# Reshaping an antibody against a WYL domain-containing protein

A lone histidine stands out in this binding site, next to an aspartate on one of the target's strands. The target is a WYL domain-containing protein from Streptomyces, possibly just one domain of it, and the binder is an antibody Fv. All structures and binding effects described here are computed, and none is measured.

Target sequence: MSVTVRLPENGLALARRILGTRIHDVSDAVNGSCTVVVRYPDIESVRQLLQFGDHIEVLTPETARKRISQLARDLVERHSTPAS

Starting antibody: VH: QVQLTESGPGLVAPSQSLSITCTVSGFELSQHYVHWVRQPPGKGLEWLVVIDTDSEPTYNSALKSRLSISKDNSKSQVFLKMNSLQTDDTAMYYCARGLVMQYWGQGTTLTVSS VL: DIELTQSPATLSVTPGDSVSLSCRASQSIYRALHWYQQKSHESPRLLIKYVNILESGIPSRFSGSGSGTDFTLSINSVETEDFGMYFCQQQKGDTATFGGGTKLEIK

Here is the predicted structure of the unmutated complex.
């Protein structure tokens, strides 16, 4: 599946190191941000994008954007209570 | 600078086949999608096909039986073939780079006429 | 298959007017919609991607809005260089579909 993300231009070098051959297209930057097409085999693989913290935004598809949101909410829930 | 240039036969008789080439420069063809899009005179744009970075094609379903795309990354060339040409295949044929088509060639005119 | 319906087919305006061009999808495409300009005897030019992201070098008088099925390209204070054809394009995976276009012409 092709996932389009928006990330800061100054983060593109790191994105290339992390995402590697999954990057299938990179746009020119506009106002310091660029769009990047990332190829994943399935919806769960998009969790790799969590490595970018709040420096990445999934633009399309909607299913991937929702999946990232759900994973983030799950992490907040998990880490809102003391470790046993 | 990114450049795409289409080349083709110009004039072809009905029932024959089209072969057109997109020659690219300023980027590695192995790292970008390339589309073919056509435009009949005075009409809108019709998407034909894309070839991805793994050389896997996706065709317009209405035209799939007549289309074939391939590429040679080392020659920076993308090849389009279309069979069983009819007069309504007369159009300007463009190649374009990117999943979202950011860069376009100038196009090559195909006329299908007896 | 997803169909895109652009309206109006022709829009006649005077330079300085502000205008809106409509693109309607036959089913939800979320935000996978892009806009192109084509001037006479030129190749298409990408203006806006993913509804509202302007391409490099596109004047700020162009903007996009919408989601789901209804999308709008807006031009504030039309300039003489803006006359030409405008096409919307939907993206589904690797496939594309273009709308029929809107001709923006001088009144």

The prefixes H: and L: mark the antibody's heavy and light chains, each numbered sequentially. Residues without a prefix, such as the histidine H24, belong to the target. Each variant is built on and compared with the reference, the best design so far.

## 1. H:Q102E

H:Q102, in CDR-H3, only grazes S27 and D28. The H:Q102E variant is predicted to engage the target more strongly than the starting design does, and it becomes the reference.

The glutamate packs against S27 but also brings a negative charge near D25 and D28. The packing may help, though these contacts do not clearly explain the gain.

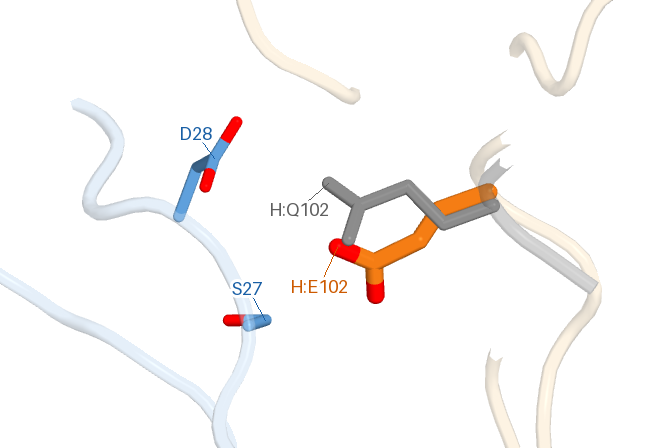
H:Q102E near S27 and D28, with the old side chain gray, the new one orange and target residues blue. The close-ups each come from a single predicted structure, whose polar contacts are dashed; the discussion ignores those that don't recur across predictions.

## 2. L:I53L

L:I53, in CDR-L2, rests against R6 and L59. The likely effect of L:I53L is that binding gets stronger, so the change is kept.

Leucine packs on R6 alone, and L:R31 no longer lies close to that arginine. Moving the side chain's branch point may let the two positive charges separate.

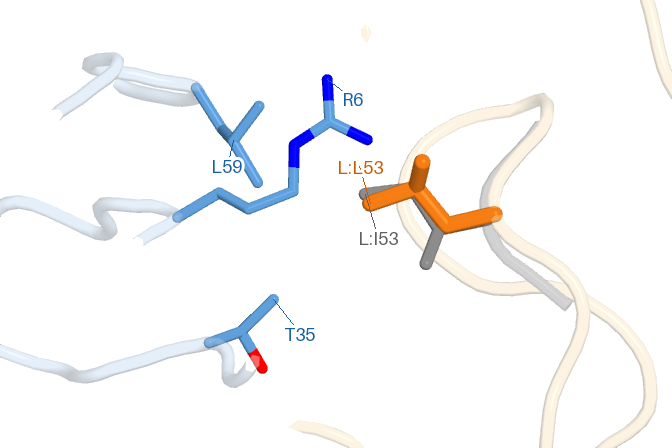
L:I53L with R6, T35 and L59.

## 3. H:Y33R, H:D54P and L:Y30T

H:Y33, in CDR-H1, packs on H24 and hydrogen-bonds to R39, while H:D54 in CDR-H2 brushes both. L:Y30, in CDR-L1, packs on E62 and hydrogen-bonds to R65. With all three replaced, predicted binding is greatly diminished, and the reference stands.

No reliable bound structure emerges. Losing two aromatic rings, placing an arginine near R39 and constraining a loop with proline could each contribute.

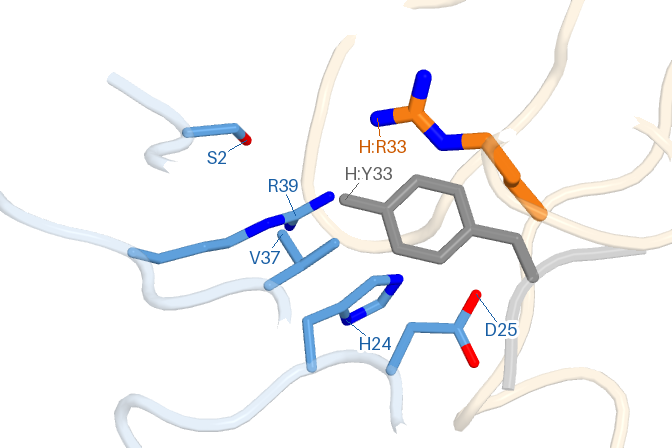
H:Y33R with target residues including H24, D25 and R39.

## 4. H:D52K, H:L99Y and L:S56R

H:D52, in CDR-H2, forms a salt bridge with R39. H:L99, in CDR-H3, packs on V37 and hydrogen-bonds to D25 through its backbone, while L:S56 in CDR-L2 skims V30. Grafting these changes onto the reference improves its modelled grip, and all three carry forward.

The tyrosine keeps the backbone bond and spreads across S2, D25 and V37. The lysine finds no steady partner, the arginine only grazes the D28 to V30 loop, and H:Y33 loses its bond to R39. Broader coverage of the strands by H:Y99 is a plausible source of the gain, although it is not tested alone.

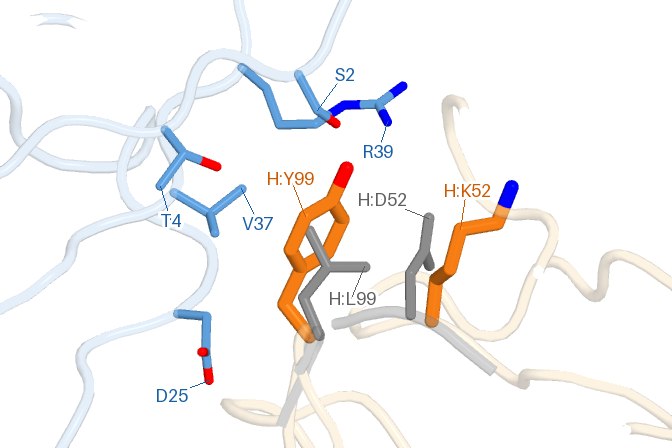
H:L99Y and H:D52K with S2, T4, D25, V37 and R39.

## 5. H:Y33F, H:Y99F and L:Y30P

H:Y33 packs on H24, and H:Y99 covers S2, D25 and V37. L:Y30 lies against E62 and R65, hydrogen-bonding to the latter. This variant is predicted to engage the target less strongly than the reference does, and it is set aside.

H:F33 makes only glancing contact, H:F99 stops packing on D25, and L:P30 retains just E62. L:D94 also loses a salt bridge to R39. New contacts, including a backbone bond from H:Q31 to D25 and a salt bridge from L:R31 to E62, apparently do not compensate for the reduced aromatic packing.

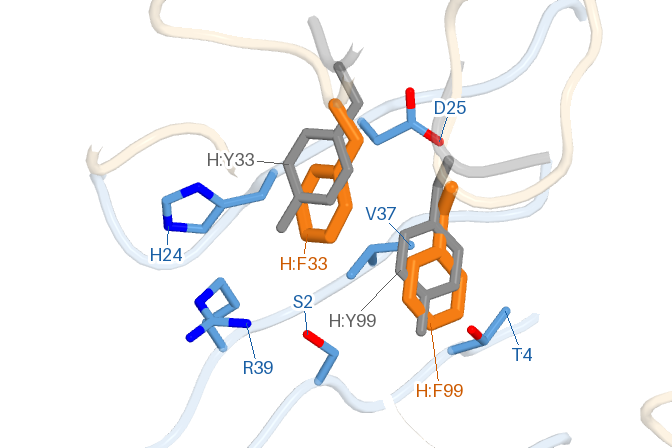
H:Y99F and H:Y33F with target residues including S2, H24, D25 and V37.

## 6. L:Y30D and L:L53I

L:Y30 contacts the helix residues E62 and R65, and L:L53 packs on R6. The likely effect of this pair is that binding gets weaker, so neither is kept.

The aspartate hydrogen-bonds to the backbone of E62 but gives up the ring's packing, and the isoleucine hardly reaches R6. The bonds from H:T53 to H24 and from the H:Y99 backbone to D25 disappear, though H:Y33 gains one to H24. Variant 2 already favored leucine over isoleucine, so the aspartate need not account for the whole loss.

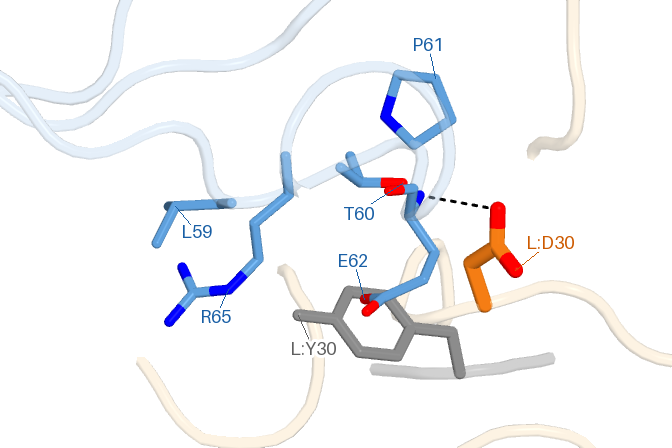
L:Y30D with target residues including T60, E62 and R65.

## 7. L:R31K

L:R31, in CDR-L1, packs on L59 and sits near the like charge of R65. With lysine here, predicted binding is preserved at about the same level, and the reference is unchanged.

The lysine only brushes T60. Elsewhere, L:Y50 loses its hydrogen bond to T4 but packs on T35, H:Y99 reaches T4, and L:D94 bonds to S2. These shifts may roughly cancel, suggesting that arginine itself is not essential.

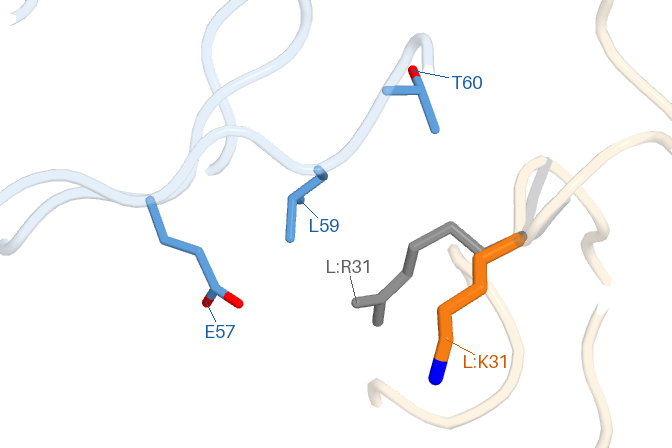
L:R31K with E57, L59 and T60.

## 8. H:T53V and H:E102S

H:T53, in CDR-H2, hydrogen-bonds to H24. H:E102 packs on S27, close to the like charge of D28. Grafting both changes onto the reference tightens its predicted grip, giving a new reference.

Valine, similar in shape to threonine but nonpolar, packs on H24, while H:Y33 now supplies a hydrogen bond to that histidine. The serine makes no steady contact, and L:R31 is no longer close to R65. A better fit around H24 and less charge repulsion are both plausible reasons.

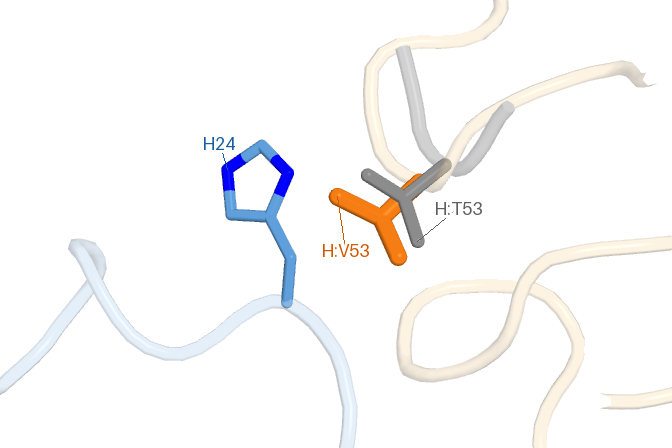
H:T53V beside H24.

## 9. H:G98D and L:L53E

H:G98, in CDR-H3, lies at the edge of contact with D25. L:L53 now only lightly touches R6, T35 and L59. This variant is predicted to engage the target far less strongly than the reference does, and it is dropped.

L:E53 forms a salt bridge with R6, and H:R97 gains one with D28. However, H:D98 presses against D25, acid against acid, while H:Y99 loses S2 and both L:Y30 and L:R31 leave T60. Repulsion and crowding where glycine had no side chain may outweigh the new bridges, though the glutamate could share the blame.

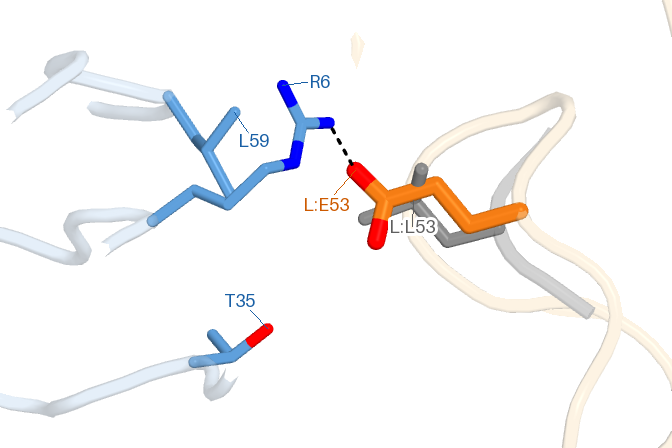
L:L53E with R6, T35 and L59.

## 10. H:Y103F and L:Y50M

H:Y103, in CDR-H3, packs on D28 and hydrogen-bonds to it. L:Y50, in CDR-L2, hydrogen-bonds to T4 and covers T4, L59 and T60. The likely effect of replacing both is that binding gets much weaker, so the tyrosines stay.

Phenylalanine has no lasting contact with the target, and L:R56 loses a salt bridge to D28. Methionine packs on the same residues as L:Y50 but lacks its hydrogen bond. The hydroxyl groups probably matter, although their separate contributions are unknown.

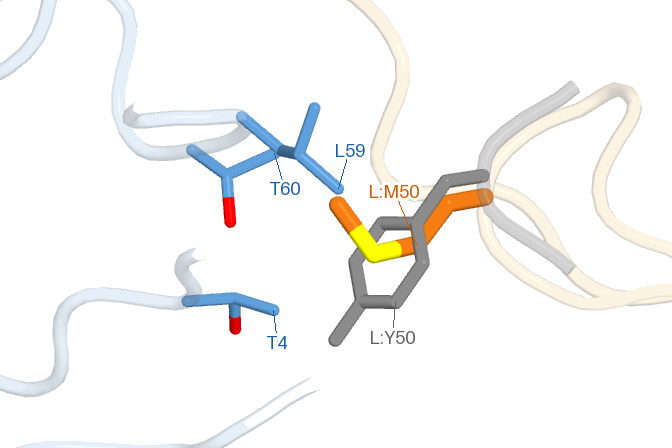
L:Y50M with T4, L59 and T60.

## 11. L:Y30F

L:Y30 now packs along T60, P61 and E62. With phenylalanine in its place, computed binding is essentially preserved, and the reference keeps its tyrosine.

The ring settles against E62 and R65, while L:R31 leaves T60 and nears R65. This hydroxyl seems dispensable, perhaps because the position mainly provides a flat packing surface.

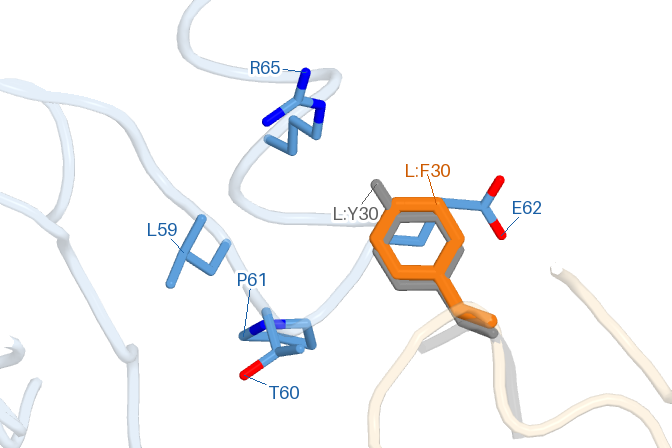
L:Y30F with target residues including T60, P61, E62 and R65.

## 12. H:V53A, L:L53H and L:L54F

H:V53 packs on H24. In CDR-L2, L:L53 grazes R6, T35 and L59, and L:L54 grazes V30. Grafting these changes onto the reference loosens its modelled grip, so none is retained.

Alanine still touches H24, the new histidine bonds to R6 and packs on R6 and L59, and phenylalanine remains peripheral. Meanwhile, H:Y33 loses its bond to H24, L:Y30 leaves T60 and L:R31 leaves L59. The added contacts may come at the expense of better ones nearby.

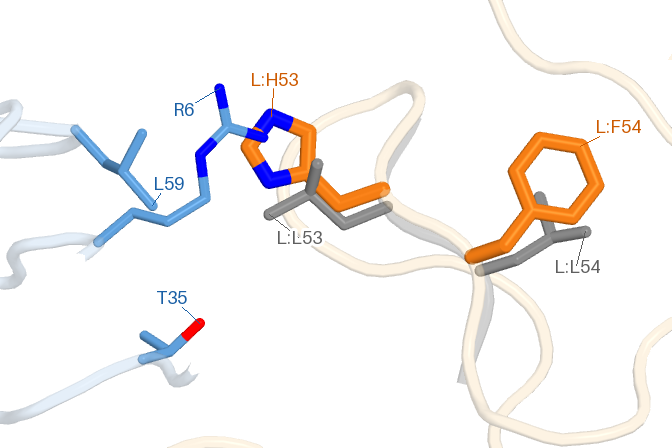
L:L53H and L:L54F with R6, T35 and L59.

## 13. H:Y33F and L:D94Y

H:Y33 both packs on and hydrogen-bonds to H24, while L:D94 in CDR-L3 forms a salt bridge with R39. This variant is predicted to engage the target far less strongly than the reference does, and it is discarded.

Its bound position is too uncertain to assign contacts. Loss of the H:Y33 hydroxyl, loss of the acid or the bulk of the new tyrosine could be responsible.

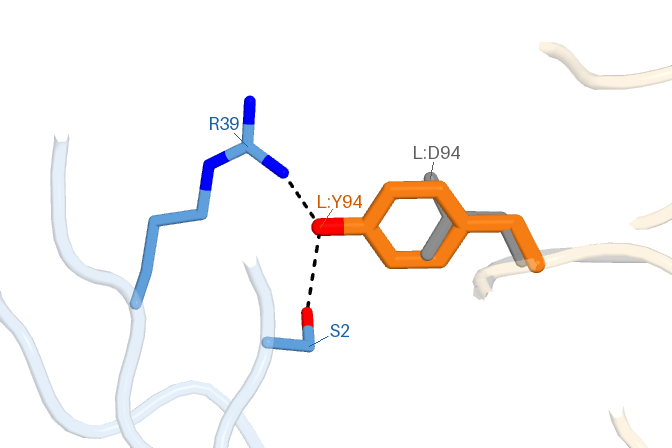
L:D94Y with S2 and R39.

## 14. H:Y99H and L:Y50R

H:Y99 spans S2, D25 and V37, with a backbone bond to D25. L:Y50 covers T4, L59 and T60, hydrogen-bonding to T4. The likely effect of these changes is that binding gets far weaker, and the reference remains.

No dependable arrangement of the complex is found. A smaller, more polar ring and a flexible, charged side chain may be poor substitutes on these partly nonpolar surfaces.

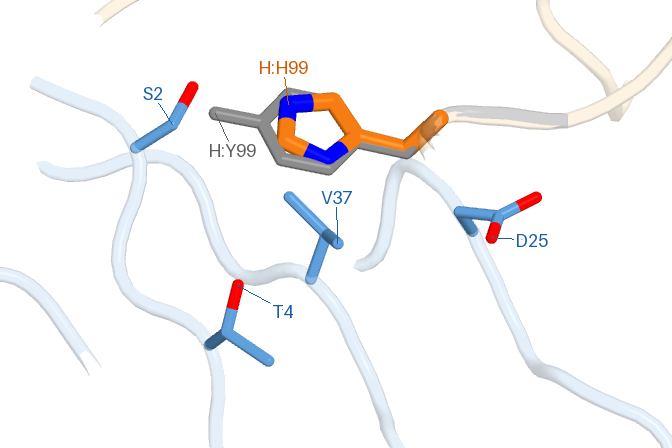
H:Y99H laid onto the reference's pose, with S2, T4, D25 and V37.

## 15. L:R56G and L:A96L

L:R56 packs on D28 and forms a salt bridge with it. L:A96, in CDR-L3, has no steady target contact. With both replaced, predicted binding is enhanced, and both changes are kept.

Glycine only skims V30, leucine makes no lasting contact, and the salt bridge from L:D94 to R39 disappears too. The contacts do not explain the gain, which might arise from loop shape or packing within the antibody.

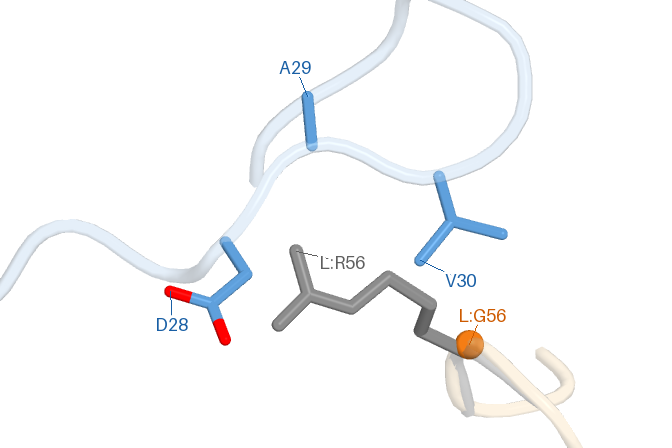
L:R56G with D28, A29 and V30.

## The resulting design

Variant 15 is the best overall, with a confidently modelled interface and far stronger predicted binding than the start. Relative to the starting antibody, it carries H:D52K, H:T53V, H:L99Y, H:Q102S, L:I53L, L:S56G and L:A96L.

Final antibody: VH: QVQLTESGPGLVAPSQSLSITCTVSGFELSQHYVHWVRQPPGKGLEWLVVIKVDSEPTYNSALKSRLSISKDNSKSQVFLKMNSLQTDDTAMYYCARGYVMSYWGQGTTLTVSS VL: DIELTQSPATLSVTPGDSVSLSCRASQSIYRALHWYQQKSHESPRLLIKYVNLLEGGIPSRFSGSGSGTDFTLSINSVETEDFGMYFCQQQKGDTLTFGGGTKLEIK

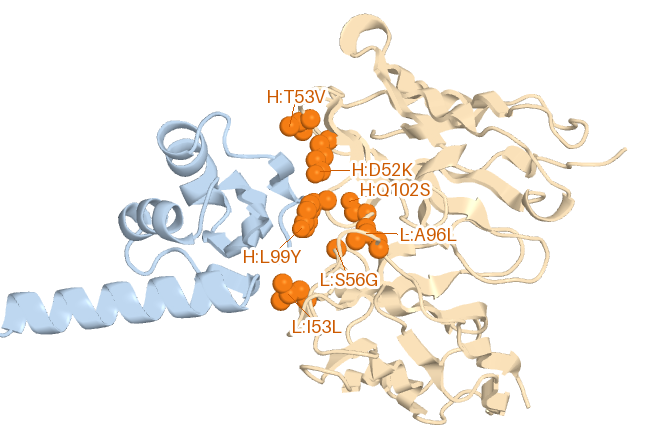
The final complex, with the target pale blue, the antibody pale orange and side chains that differ from the start as orange spheres.

## What this target wants

The predictions favor tyrosines spread across the site. H:Y99 covers S2, D25 and V37, L:Y50 covers T4, L59 and T60 while bonding to T4, H:Y33 holds H24, and H:Y103 bonds to D28. Every variant replacing one of these fares worse, though always with other changes present. The framework residue L:K49, never varied, adds hydrogen bonds to S27 and T35.

Around this core, the predictions favor leucine over isoleucine at L:53 and, as a pair, valine at H:53 with a small neutral residue at H:102. L:30 accepts tyrosine or phenylalanine, and L:31 accepts arginine or lysine.

They argue against stripping away aromatic packing, removing the core tyrosines' hydroxyls and, tentatively, crowding D25 with an acid at H:98. Salt bridges are an unreliable guide here: the best design gives up those to R39 and D28 and even tolerates H:K52 near R39. The predictions favor shape fit and well-placed hydrogen bonds over added charge pairs.